# A minibinder along a helix of MazG

The starting design was a 93-residue minibinder that laid its fourth helix along a helix of its target, a bacterial protein containing the putative catalytic core domain of the NTP pyrophosphohydrolase MazG. All structures and binding effects described here were computed, and none was measured in an experiment.

Target sequence: MRELIFKEISEEREKQDLKFGPQKHHPVEWCMILGEEVGEVQKAALESYFRYEGKNHDYAEYRKELIQVAAVVISMIESYDRNRK

Starting binder: GIEALKAEIQRRIDEGGLSELGKAQIRNAIELGYAFLRHSDKVSEAGKARLRDLLDYAAELVDSVPAVDSRESALVAVEVAISIFRQARAEIQ

Structure prediction before any mutation:
Amino acid sequence: MRELIFKEISEEREKQDLKFGPQKHHPVEWCMILGEEVGEVQKAALESYFRYEGKNHDYAEYRKELIQVAAVVISMIESYDRNRK
Amino acid sequence: GIEALKAEIQRRIDEGGLSELGKAQIRNAIELGYAFLRHSDKVSEAGKARLRDLLDYAAELVDSVPAVDSRESALVAVEVAISIFRQARAEIQ
Repeated sequence: MRELIFKEISEEREKQDLKFGPQKHHPVEWCMILGEEVGEVQKAALESYFRYEGKNHDYAEYRKELIQVAAVVISMIESYDRNRK
Repeated sequence: GIEALKAEIQRRIDEGGLSELGKAQIRNAIELGYAFLRHSDKVSEAGKARLRDLLDYAAELVDSVPAVDSRESALVAVEVAISIFRQARAEIQ
């Protein structure tokens, strides 16, 4: 189960690389990116919890956004490690 | 543009209100936005002006509206914070 989650995160990380290329940002710039992704997690959670009209109420979008947050965090760590070398 | 985003933020807040927690969440995003403006070297001068205009507007608006506790106010705060982060991300070259 955990290995499959890591695979999903890796695939999302690869998609982001293909879309954006190697990213180098100041930590505050990365925080703006992370803030948007965390906000999407929170929005998806609230939309299911309050059962907003026209939205899924099974938290599926929340799970999807969590994978994207995890991929961004990996990118942030990679960026930090590259900038130290 | 930025005037449309400002109007959308105003509309969301007018419709759903903001709680004290929601105001704090938005203020956090605003402070990160100011830090971003101060430290980023990947944003054009026009991009910095657009984001600063948005941040100044949001700060004044958050300070001027009375606090309202509702389930709608939770979503409004998250959506406004997203808008700020998204705008900052959009200005990165």

In the middle of the interface, binder V78, I82 and F85 covered a stretch containing target G35 and G39, where the lack of side chains lets another helix come close. Binder R86 and R89 formed salt bridges with nearby target glutamates. At one end, binder R71, A74 and L75 met target L46, F50 and Y52. At the other, the binder's second helix and the loop after it gathered around target E29 and M32.

Each mutant was made from, and compared with, the best design so far, called the parent.

## The face of helix 4

R71E+V78A+F85V made the modelled interface deteriorate sharply, leaving no reliable binding pose. In the parent, R71 had rested on target F50, while V78 and F85 covered the glycine stretch. Shortening those central side chains probably removed packing that the target's glycines could not replace.

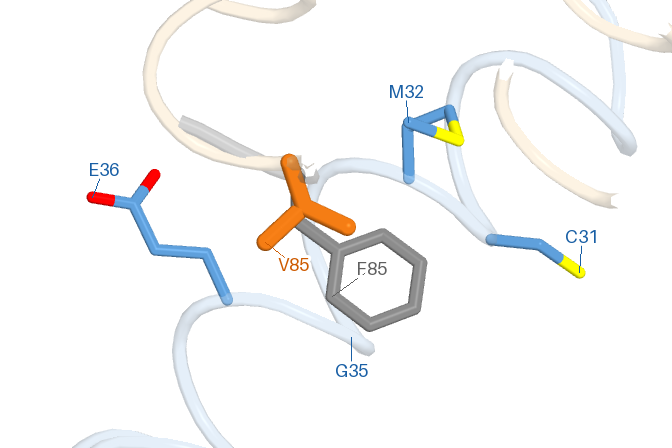
F85V beside target M32, G35 and E36, with the old side chain in gray, the new one in orange and target residues in blue. Each close-up shows one of several predicted models, with close polar atoms joined by dashes; the discussion ignores those that don't recur across predictions.

I82R+F85L+R86K was computed to be strongly unfavorable, and the binder could not be placed with confidence. Its I82 had fitted against target G39, E40 and K43, where a long, charged arginine may have been hard to accommodate, though the other edits could also have contributed.

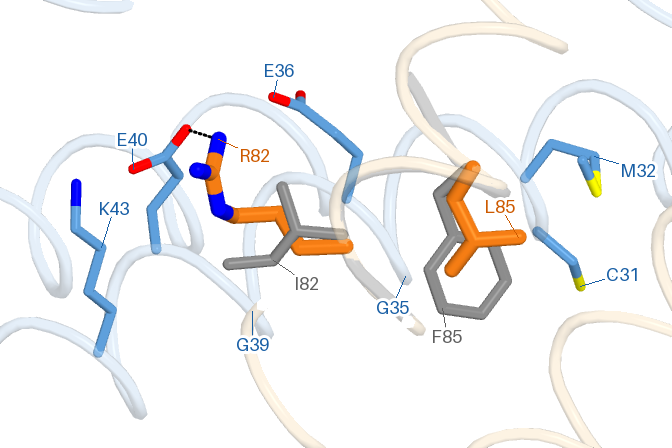
I82R and F85L with target M32, G35, G39, E40 and K43.

With E72R+A74M+A88V, the modelled interface deteriorated greatly, and no dependable pose emerged. Binder A74 and A88 had sat against target L46 and M32, respectively, and may have had little room to grow.

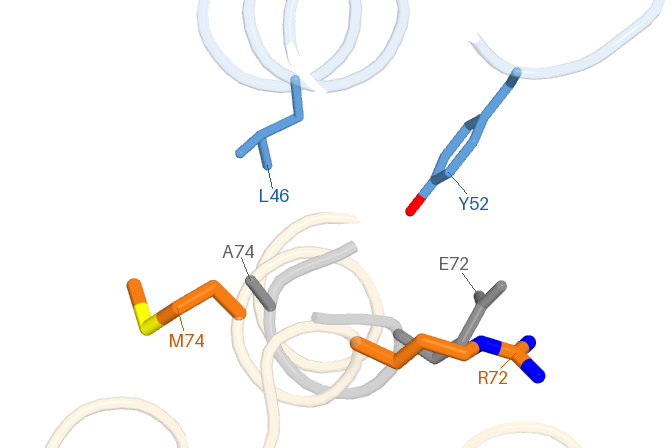
A74M and E72R near target L46 and Y52.

E72D+E79D+R89I was computed to be favorable. Binder D72 hydrogen-bonded to target Y52, which E72 had only grazed. D79 formed a salt bridge with target K43 and avoided the old close approach to target E47. I89 traded salt bridges with target E36 and E37 for packing against M32, I33 and E36, and binder Q25 gained a hydrogen bond to target Q42. The shorter acids may have placed their charges better, while isoleucine suited a partly nonpolar patch. All three edits were carried into the new parent.

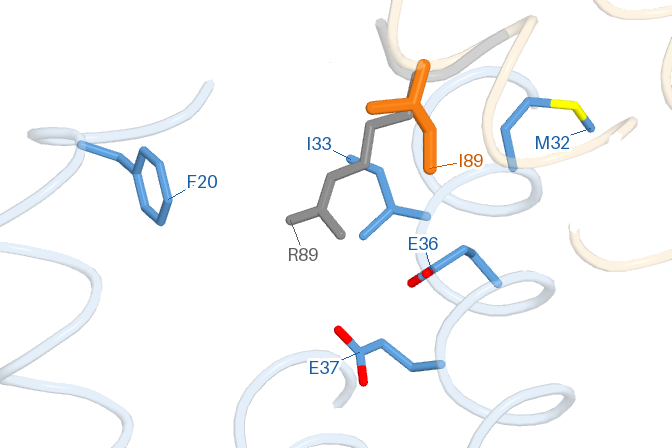
R89I among target M32, I33, E36 and E37.

For L32V+F85W+I89V, the computed effect was very unfavorable. Binder W85 kept the same partners and V32 rested on target M32, but V89 no longer reached target E36. Binder K42 also lost its salt bridge to target E29, perhaps because the bulkier ring or shorter neighbors shifted the binder.

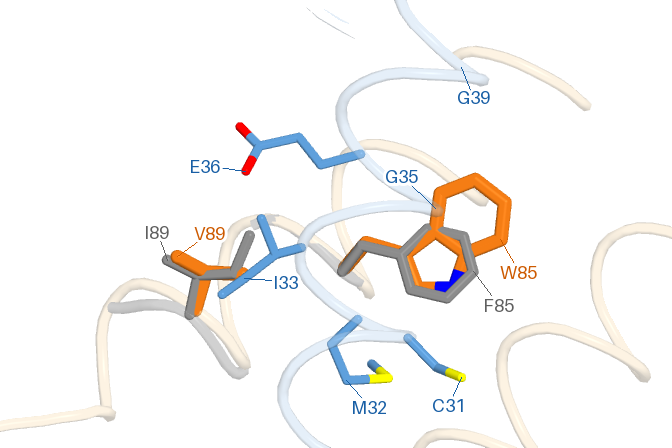
F85W and I89V opposite target M32, I33, G35 and E36.

The modelled interface deteriorated with F36Q+L75I+R86E. Binder R86 had paired with target E36 and E40, so glutamate put a negative charge beside those acids, presumably replacing attraction with repulsion. Binder Q36 lost the phenylalanine's contact with target M32, while I75 kept its partners and added target E47.

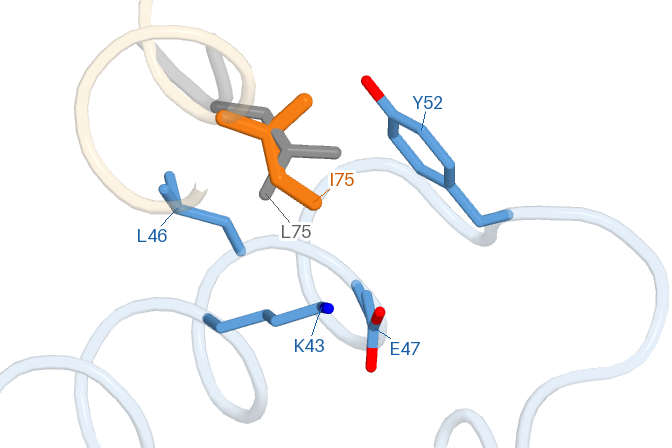
L75I beside target K43, L46, E47 and Y52.

R71M+F85K+A88W was computed to be highly unfavorable and gave no trustworthy pose. Binder F85 and A88 had both leaned on target M32, so a charge and a large ring may have been poor fits for that nonpolar spot.

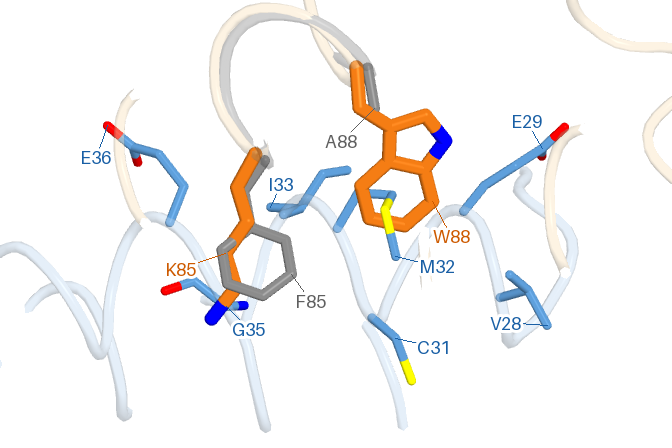
F85K and A88W laid onto the parent's pose, near target E29, M32, G35 and E36.

## The flanking loops and the core between them

S40Y+K42Q+R86P brought a steep deterioration of the modelled interface, with the binder's placement uncertain. In the parent, S40 had hydrogen-bonded to target E29, and K42 had engaged target K24, H25 and E29. The loop edits may have disturbed this network, while proline removed the charge of binder R86 and probably strained helix 4.

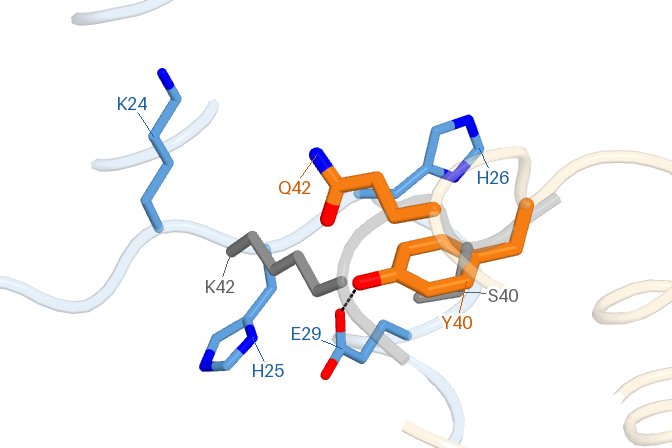
S40Y and K42Q next to target K24, H25, H26 and E29.

H39Y+K42R+F85L was also computed to be strongly unfavorable. Binder Y39 made no lasting contact where histidine had met target H26. R42 retained the lysine's polar bonds and L85 the ring's partners, although the binder loop packed less on target E29. These modest changes did not fully explain so large an effect.

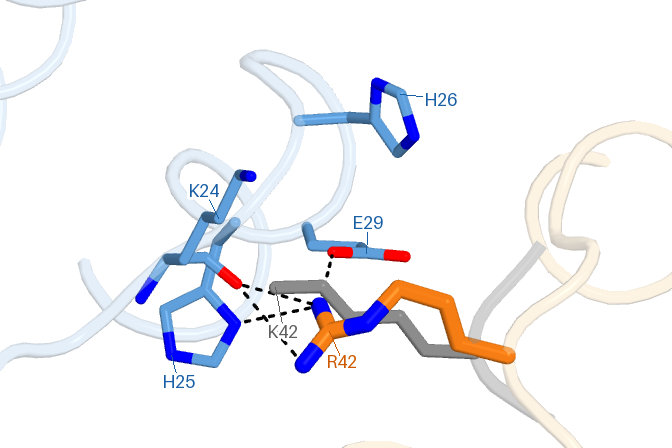
K42R with target K24, H25, H26 and E29.

Under R71L+I82E+F85D, the modelled interface deteriorated severely and no pose was convincing. The new acids replaced nonpolar side chains lying against target E36 and E40, which probably combined charge repulsion with the cost of shedding water.

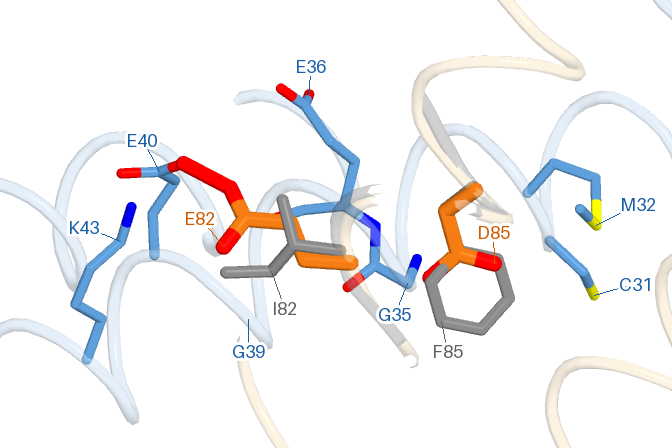
I82E and F85D facing target G35, E36, G39 and E40.

F36R+R71L+D72I was computed to be very unfavorable, again without a reliable pose. Isoleucine could not offer the side-chain hydrogen bond that binder D72 had made to target Y52. Arginine, despite the nearby target E29, may have been a poor substitute for the ring lying on target M32.

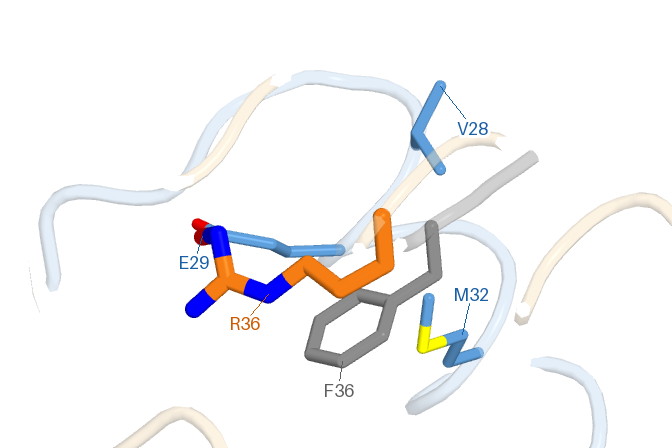
F36R near target V28, E29 and M32.

L75V+V78I+F85M made the modelled interface deteriorate. Binder V75 lost target K43, I78 added target L46, and M85 kept the ring's partners. The hydrogen bond from binder Q25 to target Q42 disappeared. All three positions stayed nonpolar, suggesting that shape mattered as well as hydrophobicity.

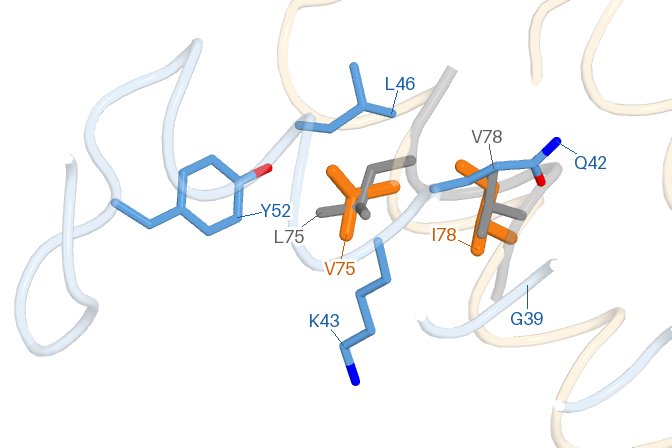
V78I and L75V against target G39, Q42, K43, L46 and Y52.

The computed effect of K42R+D79R+I89L was heavily unfavorable. Binder R79 gained a salt bridge to target E47 but set a positive charge beside target K43, the aspartate's former partner. R42 lost the hydrogen bond to the backbone of target K24, and L89 lost target E36, so the cost may have been spread along the interface.

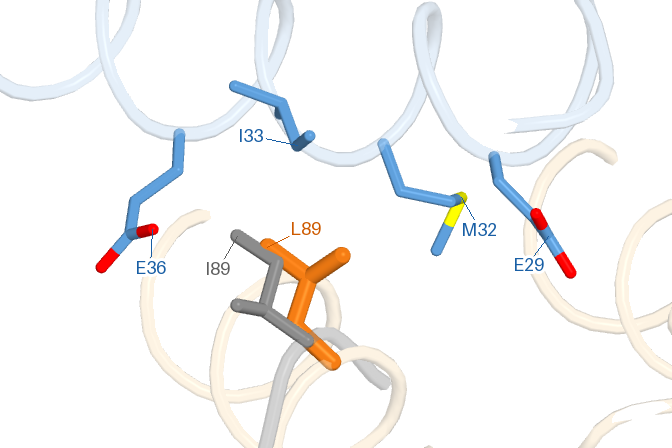
I89L beside target E29, M32, I33 and E36.

With A35N+S40F+R86N, the modelled interface deteriorated sharply and the pose was left in doubt. Phenylalanine lacked the hydroxyl that binder S40 could offer target E29, and neutral N86 could not form salt bridges with target E36 and E40. Either loss could have mattered.

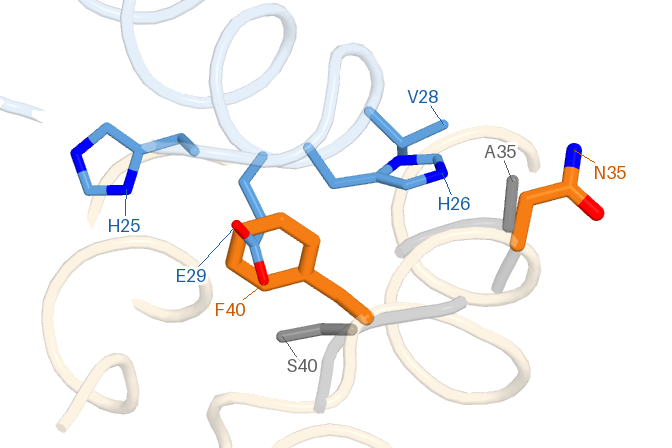
S40F and A35N laid onto the parent's pose, near target H25, H26, V28 and E29.

R71P+F85L+R86K was computed to be strongly unfavorable. Binder L85 and K86 retained their predecessors' contacts, and P71 stayed on target F50 while making a backbone hydrogen bond to target Y52. However, binder D72 lost its bond to Y52, and L75 and A88 lost their packing on target K43 and M32, respectively. The helix may have sat slightly differently.

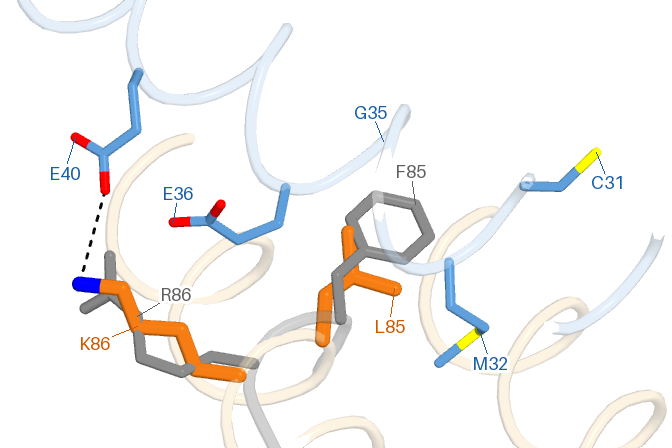
F85L and R86K with target M32, G35, E36 and E40.

A large deterioration of the modelled interface followed F36R+V78L+F85D, and no secure placement was found. Both binder rings on target M32 had become charged side chains, a plausible cause that obscured any effect of leucine over target G39.

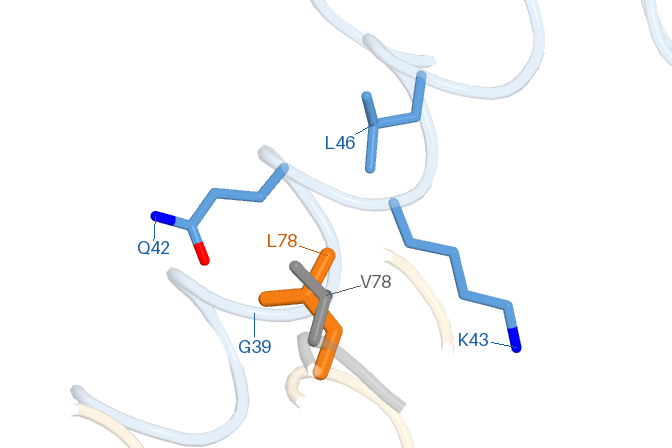
V78L near target G39, Q42, K43 and L46.

## The two ends of the interface

K42Q+R71P+F85H was computed to be unfavorable. The binder's new glutamine kept the hydrogen bonds to target K24 and H25 but replaced the salt bridge to target E29 with a hydrogen bond. Binder P71 only brushed target F50, while H85 kept the phenylalanine's partners. Weaker contacts at the ends or a more polar central ring could have been responsible.

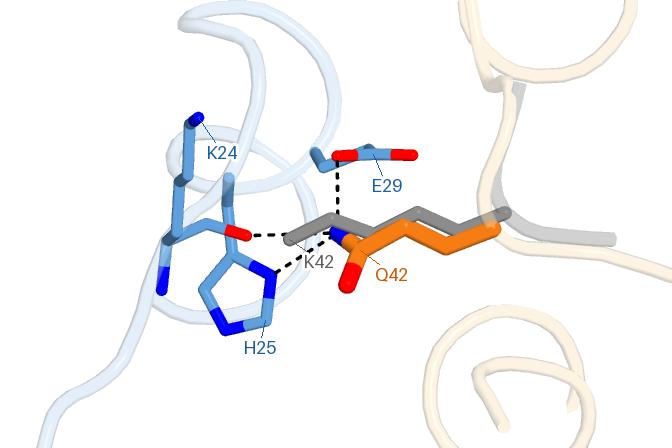
Binder K42Q beside target K24, H25 and E29.

R71I+L75D+R86K caused the modelled interface to deteriorate greatly. Binder D75 still touched target Y52 but lost K43 and L46, suggesting that a short acid could not fill the leucine's place. Binder I71 did not reach Y52, D72 lost its hydrogen bond there, and K86 kept a salt bridge only to target E40.

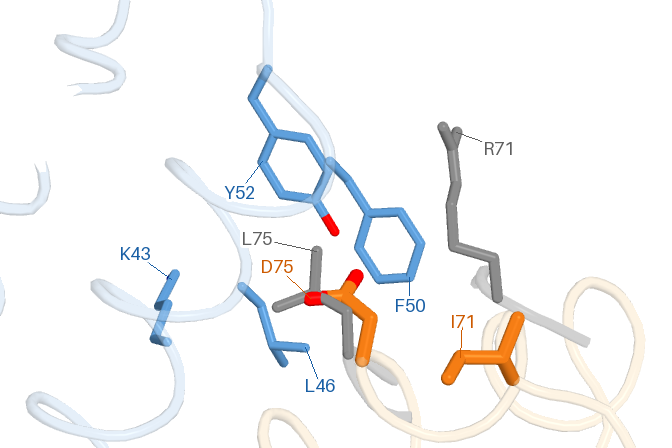
L75D and R71I among target K43, L46, F50 and Y52.

With A35V+H39G+D79E, the modelled interface improved. Binder V35 only grazed target V28, as alanine had, and G39 gave up most of the contact with target H26. E79 restored the starting residue, losing the salt bridge to target K43 and lying near target E47 again. The contacts did not explain the gain. These edits were carried forward together.

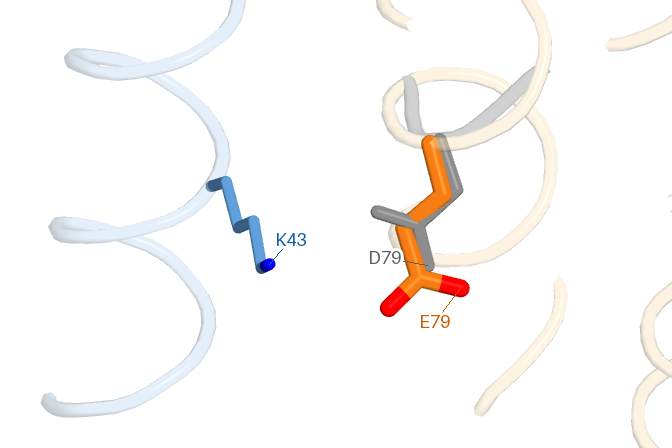
D79E next to target K43.

## The whole interface

The best design overall differed from the start by A35V+H39G+E72D+R89I. Its modelled interface was greatly improved over the starting one, and its pose was predicted with confidence.

Final binder: GIEALKAEIQRRIDEGGLSELGKAQIRNAIELGYVFLRGSDKVSEAGKARLRDLLDYAAELVDSVPAVDSRDSALVAVEVAISIFRQAIAEIQ

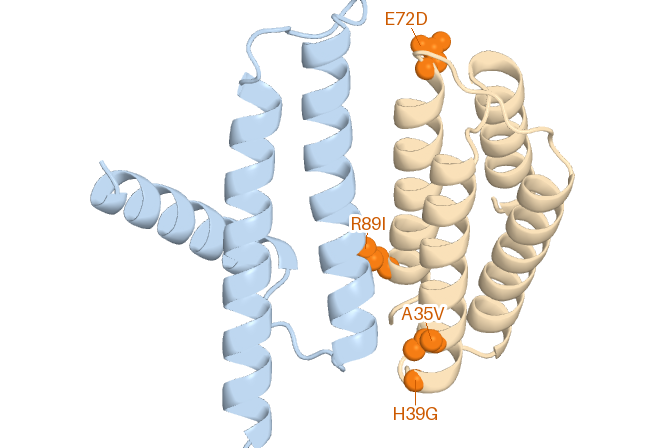
The final complex, with the target in pale blue, the binder in pale orange and the side chains that differ from the start as orange spheres.

Because edits always came in groups, the preferences of single positions remain inferences. The predictions favored a closely fitted nonpolar face on binder helix 4: L75 against target L46 and Y52, V78 and I82 over target G39, F85 across target M32 and G35, and small alanines at 74 and 88. Binder F36 and I89 completed the cover around target M32. Every mutant that replaced F85 was computed to be unfavorable.

Around that face, the predictions favored binder R86 beside target E36 and E40, a small polar S40 and a positive K42 at target E29, and R71 with a short acidic D72 at target F50 and Y52. Either acid appeared acceptable at binder position 79, and position 39 did not seem to need a side chain. They disfavored designs that put charges in the nonpolar face, enlarged its alanines, set bulky rings at binder position 40 or gave up the arginine facing the target's glutamates.